The target was a contact-dependent growth inhibition system immunity protein from Actinomycetes.

Target sequence: MTAAPDPRRSVEQLTRSHWPDPPPGATRLVTVAHALRRRPVGELTVEQLRLLIGQRIDLPHLLPLALRVLRADPLAEGDLYPGDLLAAVLRCTAEDWSGCPGAEAEVRELARTSGIRP

Starting nanobody, numbered sequentially along its chain: QVQLVESGGGLVQPGGSLRLSCAASGFTSSIHGMAWFRQAPGKEREGVSWLYKVFDRTTYVDSVKDRFTISRHNANNTVYLQMNMLKPEDTAIYYCAASRGLGGTKSPEDYDYWGQGTQVTVSS

All structures and binding outcomes described here were predicted computationally rather than measured.

## Candidate 1: H32N+F55H+G104M

In the starting nanobody, the first baseline, His32 in CDR1 rested on target Val46, and Gly104 in CDR3 grazed target Gly42. Phe55 in CDR2 lay against target Ala4, Pro5, Pro7, Val41, Gly42 and Leu65. The modelled interaction became much weaker, and no reliable pose emerged. Polar histidine may have suited Phe55's largely hydrophobic patch poorly, but no mutation was isolated.

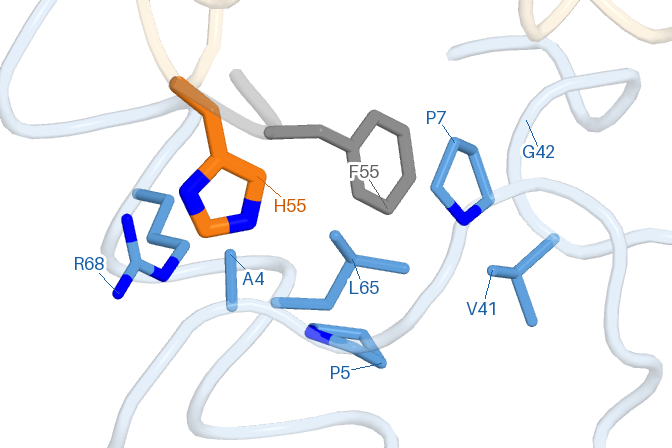
F55H is overlaid on the earlier pose near target Pro7, Val41 and Leu65, with the old side chain gray, the new one orange and target residues blue. These views use one predicted model apiece and draw its polar contacts as dashes; the text counts only contacts that most of the models share.

## Candidate 2: T105V

The binder's Thr105, in CDR3, leaned on target Glu43. The modelled interaction was essentially unchanged, and threonine stayed. Valine, similarly shaped, made the same contact, suggesting that the hydroxyl contributed little.

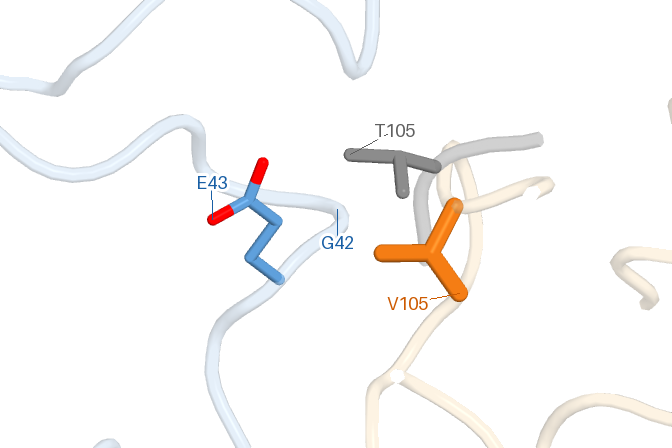
T105V is shown beside target Gly42 and Glu43.

## Candidate 3: L102F

Leu102 in CDR3 formed backbone hydrogen bonds with target Gly42 and Leu44 and nestled against target Leu44, Leu65 and Val69. Phenylalanine made the modelled interaction far weaker. The binder could not be placed confidently, perhaps because the rigid ring was too bulky for this hydrophobic site.

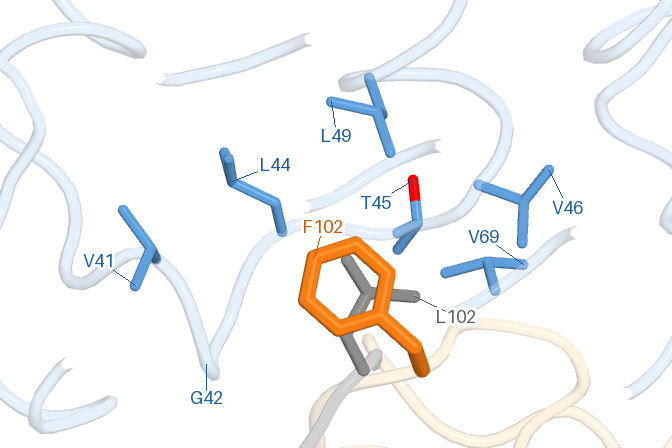
L102F appears among target Gly42, Leu44, Leu49 and Val69.

## Candidate 4: R100W+L102F+G104L

Within CDR3, Arg100 brushed target Thr45 and Val46, Leu102 occupied its hydrophobic site, and Gly104 grazed target Gly42. A much weaker modelled interaction followed, without a dependable pose. L102F alone had done the same, so it could account for the loss.

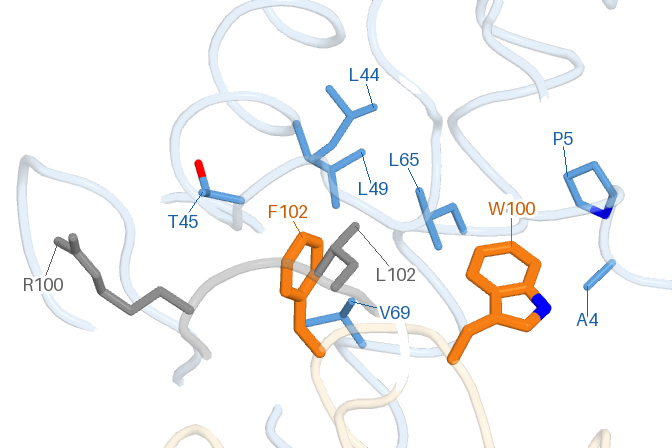
L102F and R100W are drawn with target Leu44, Thr45, Leu65 and Val69.

## Candidate 5: G104K

The binder's Gly104 had only marginal contact with target Gly42. With lysine there, the modelled interaction weakened. Lys104 formed a backbone hydrogen bond with target Gly42 and binder Phe27 reached target Glu77, but binder Thr105 left target Glu43. The loop may have relied on glycine's flexibility.

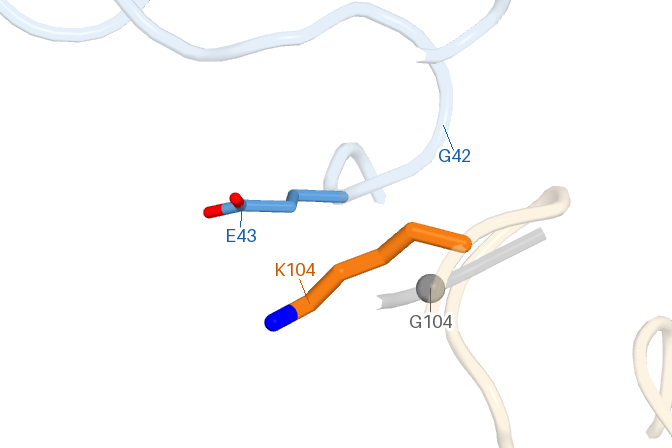
G104K is shown next to target Gly42 and Glu43.

## Candidate 6: G103N

Gly103 in CDR3 shared a backbone hydrogen bond with target Gly42. The modelled interaction got weaker, and the pose was uncertain. This bond may have required a close approach that left little room for a side chain.

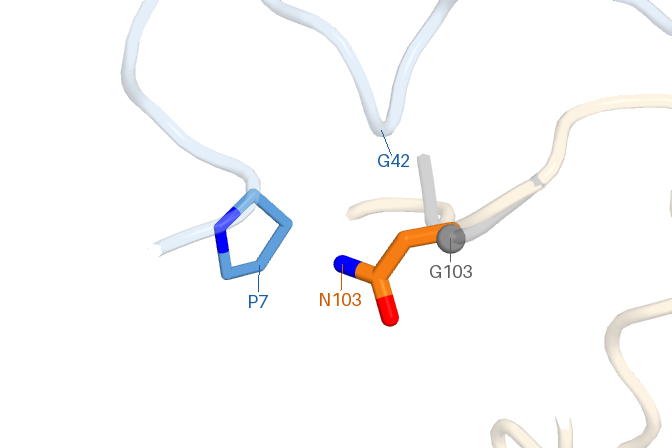
G103N appears with target Pro7 and Gly42.

## Candidate 7: G104F

An aromatic residue replaced binder Gly104, which skimmed target Gly42. The result was a weaker modelled interaction. Phe104 touched target Pro7, Arg8 and Gly42, also bonding to the Gly42 backbone. However, binder Leu102 lost its own bond to that residue, while binder Phe55 and Thr105 left target Pro5 and Glu43, respectively. The new contacts apparently did not repay the disruption.

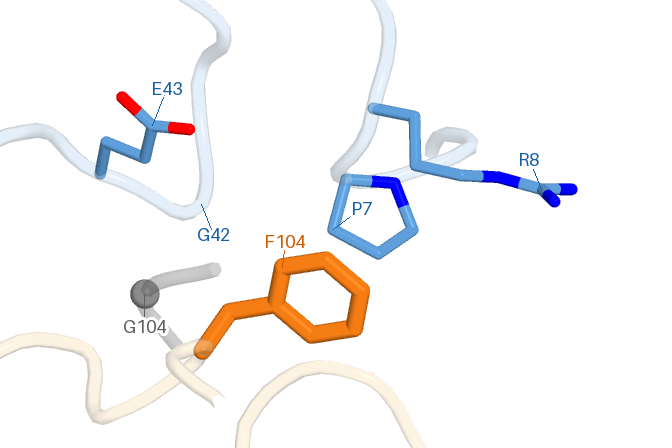
G104F is drawn with target Pro7, Arg8, Gly42 and Glu43.

## Candidate 8: H32Y+G104L+Y111F

Binder His32 rested on target Val46, binder Gly104 grazed target Gly42, and Tyr111 in CDR3 had no consistent partner. The modelled interaction stayed about level, so none of the mutations was kept.

Tyr32 retained the contact and added a hydrogen bond to target Asp73, while Leu104 reached target Pro7. Binder Val54 and Phe55 met target Arg68, but Phe55 lost target Ala4, Pro5 and Val41. Gains and losses may have cancelled.

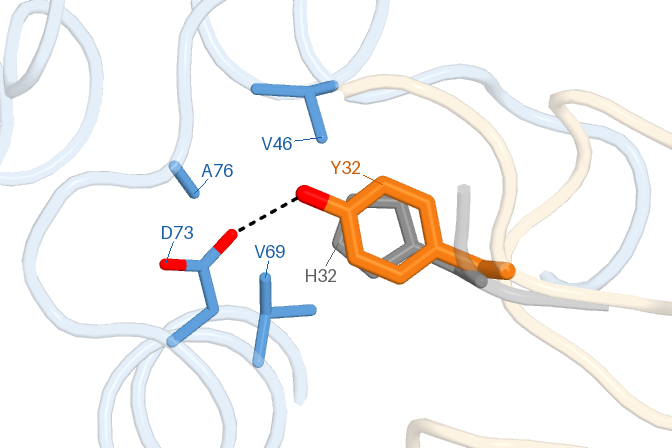
H32Y is shown among target Val46, Val69, Asp73 and Ala76.

## Candidate 9: F55M+R57K+L102M

Binder Phe55 and Leu102 covered their hydrophobic patches, while Arg57 in CDR2 formed a salt bridge with target Asp6 and touched target Pro7. The modelled interaction weakened sharply, leaving no trustworthy pose. Flexible methionines may have fitted the patches less snugly, although the three effects could not be separated.

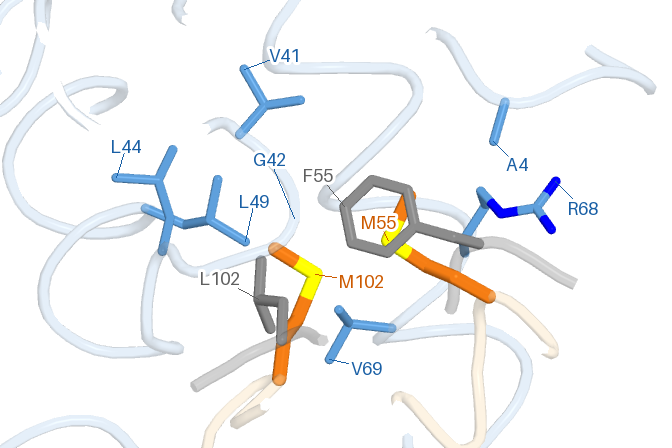
L102M and F55M appear with target Val41, Gly42, Leu44 and Val69.

## Candidate 10: D56G+G101L+Y111F

Asp56 in CDR2 brushed target Arg68, Gly101 in CDR3 skimmed target Gly42 through Thr45, and binder Tyr111 made no lasting contact. The modelled interaction grew stronger, and this candidate became the baseline.

Leu101 lay against target Glu43, which binder Thr105 left, while Gly56 and Phe111 had no steady partners. Ser29 in CDR1 gained a hydrogen bond to target Asp73 and a backbone bond to target Glu77. The new packing and bonds plausibly helped, but no single mutation could be credited.

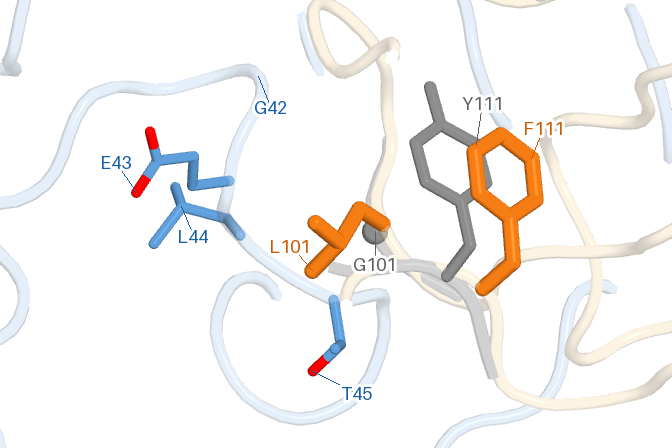
G101L and Y111F are shown with target Gly42 through Thr45.

## Candidate 11: S29Q+F55Y+L102M

Binder Ser29 bonded to target Asp73 and Glu77, while binder Phe55 and Leu102 held the patches around target Leu65. The modelled interaction came out far weaker, with the binder's placement unresolved. Altering three contact points at once probably spoiled the fit, though their shares were unclear.

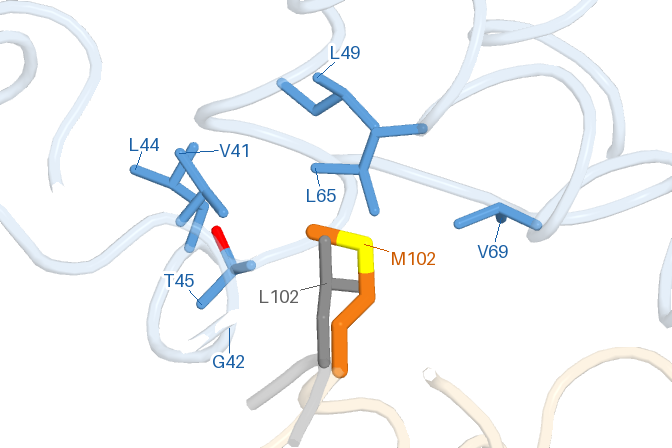
L102M is drawn among target Leu44, Leu49, Leu65 and Val69.

## Candidate 12: R57I

In this baseline, binder Arg57 only grazed target Pro7 and lacked its original salt bridge. Isoleucine strengthened the modelled interaction and was carried forward. It settled against target Pro7, whose nonpolar ring likely suited a compact hydrophobic neighbour better than a long, charged one.

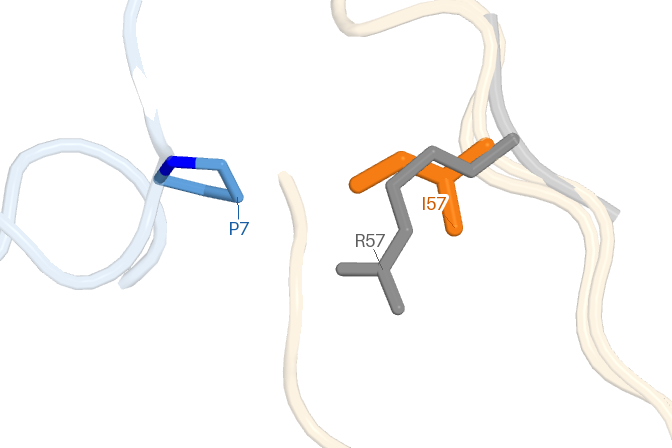
R57I appears beside target Pro7.

## Candidate 13: S29M+L101S+L102V

Binder Ser29 engaged target Asp73, Leu75 and Glu77. In CDR3, Leu101 touched target Glu43, and Leu102 rested on target Leu44 and Val69. The modelled interaction was much weaker than the baseline's.

Met29 held no steady contact, and binder His32 left target Val46. Ser101 still touched target Glu43 and bonded to the target's Gly42 backbone. Val102 kept its backbone bonds but no longer packed against target Leu44. These losses probably outweighed the gains, which included binder Phe55 and Thr105 returning to target Ala4 and Glu43.

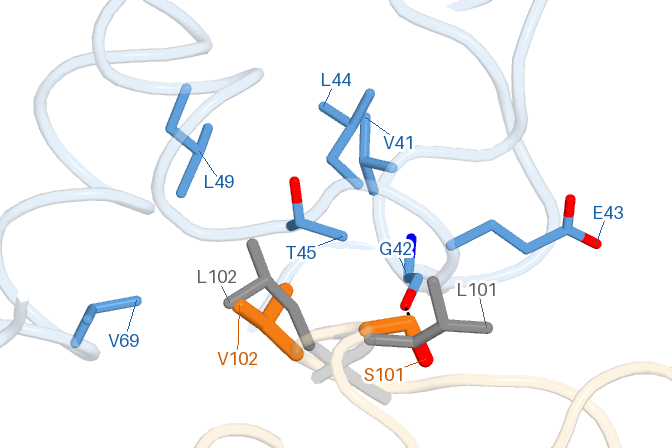
L102V and L101S are shown with target Gly42, Glu43, Leu44 and Val69.

## Candidate 14: R100K

Binder Arg100 lightly touched target Leu44, Thr45 and Val46. The modelled interaction held steady, and arginine remained. Lysine made the same glancing contacts, suggesting that either positive side chain served here.

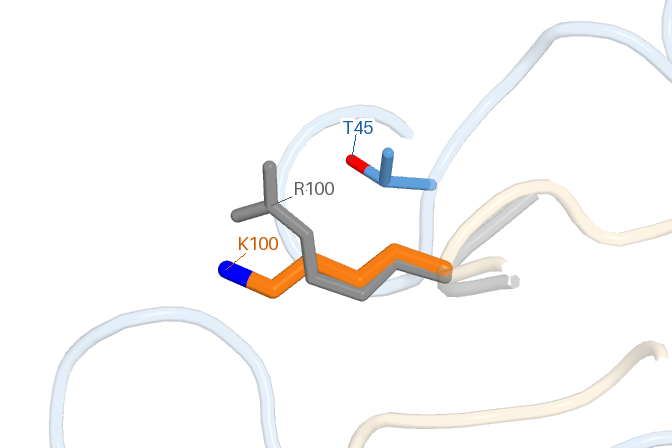
R100K is drawn next to target Thr45.

## Candidate 15: Y52F+K53E+S107T

Lys53 in CDR2 lay against target Ala72, whereas neighbouring Tyr52 and CDR3's Ser107 had no regular target contact. A stronger modelled interaction resulted, and all three mutations entered the baseline.

None of the new residues touched the target consistently. Binder Gly104 gained a backbone hydrogen bond with target Gly42, while binder Ile57 left target Pro7. The contacts did not clearly explain the gain.

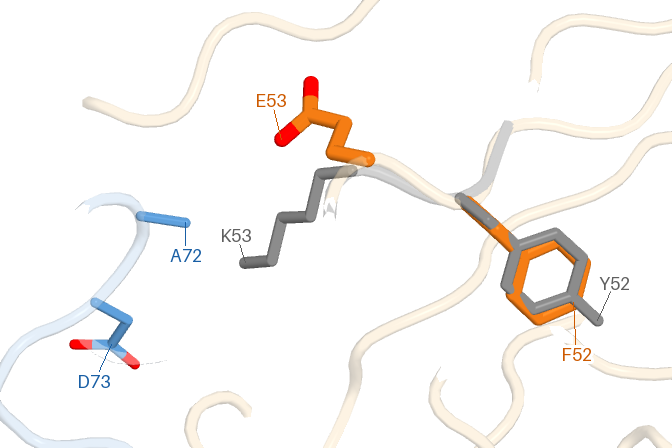
K53E and Y52F appear with target Ala72 and Asp73.

## Candidate 16: S29W

Binder Ser29 hydrogen-bonded to target Asp73 and Glu77 and touched target Ala76. Tryptophan weakened the modelled interaction. It merely brushed target Glu77, and binder Gly104 lost its backbone bond, although binder Ile57 regained target Pro7. The large ring probably could not reproduce serine's close polar fit.

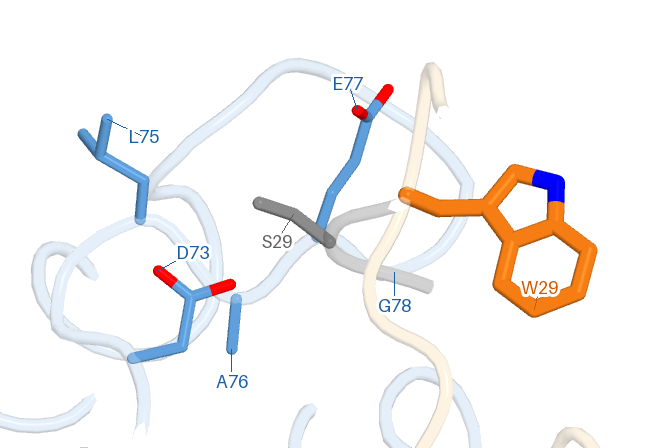
S29W is shown near target Asp73, Leu75, Ala76 and Glu77.

## Candidate 17: F27E+S29F+F55L

In CDR1, Phe27 grazed target Glu77, and Ser29 bonded to target Asp73 and Glu77. Binder Phe55 covered target Pro5, Pro7, Val41, Gly42 and Leu65. The modelled interaction lost strength.

Glu27 found no stable partner, Phe29 lacked serine's bonds, and Leu55 no longer reached target Gly42 or Leu65. Binder Leu102 left target Val69, though binder Val54 and Ile57 gained packing. Lost bonds and reduced hydrophobic coverage may both have contributed.

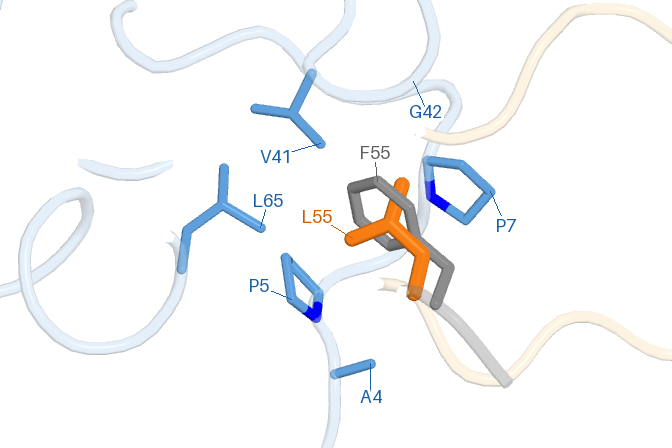
F55L is drawn with target Pro5, Pro7, Val41, Gly42 and Leu65.

## Final design and what the predictions favored

Candidate 15 was the best overall, with a modelled interaction far stronger than the starting nanobody's and a confidently predicted interface. It carried Y52F+K53E+D56G+R57I+G101L+S107T+Y111F.

Final sequence: QVQLVESGGGLVQPGGSLRLSCAASGFTSSIHGMAWFRQAPGKEREGVSWLFEVFGITTYVDSVKDRFTISRHNANNTVYLQMNMLKPEDTAIYYCAASRLLGGTKTPEDFDYWGQGTQVTVSS

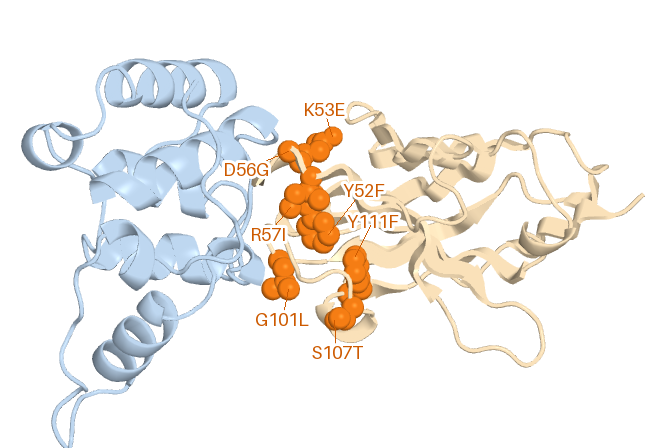
The whole final complex is shown with the target pale blue, the binder pale orange and side chains that differ from the start as orange spheres.

The predictions favored two hydrophobic anchors on the binder: Leu102 against target Leu44, Leu65 and Val69, and Phe55 across target Pro5, Pro7, Val41, Gly42 and Leu65. Every candidate that replaced either had a weaker modelled interaction, although only L102F was tested alone.

Around these anchors, they favored glycines at binder positions 103 and 104 for backbone bonding to target Gly42, and small, polar Ser29 facing target Asp73 and Glu77. Isoleucine was preferred to an unpaired arginine at binder position 57, while Leu101 against target Glu43 was supported only in combination.

The changes to avoid, according to the predictions, were bulky residues at binder position 29, side chains added to the Gly103 and Gly104 pair, and reshaped anchors. New contacts did not ensure stronger predicted binding when established ones were lost.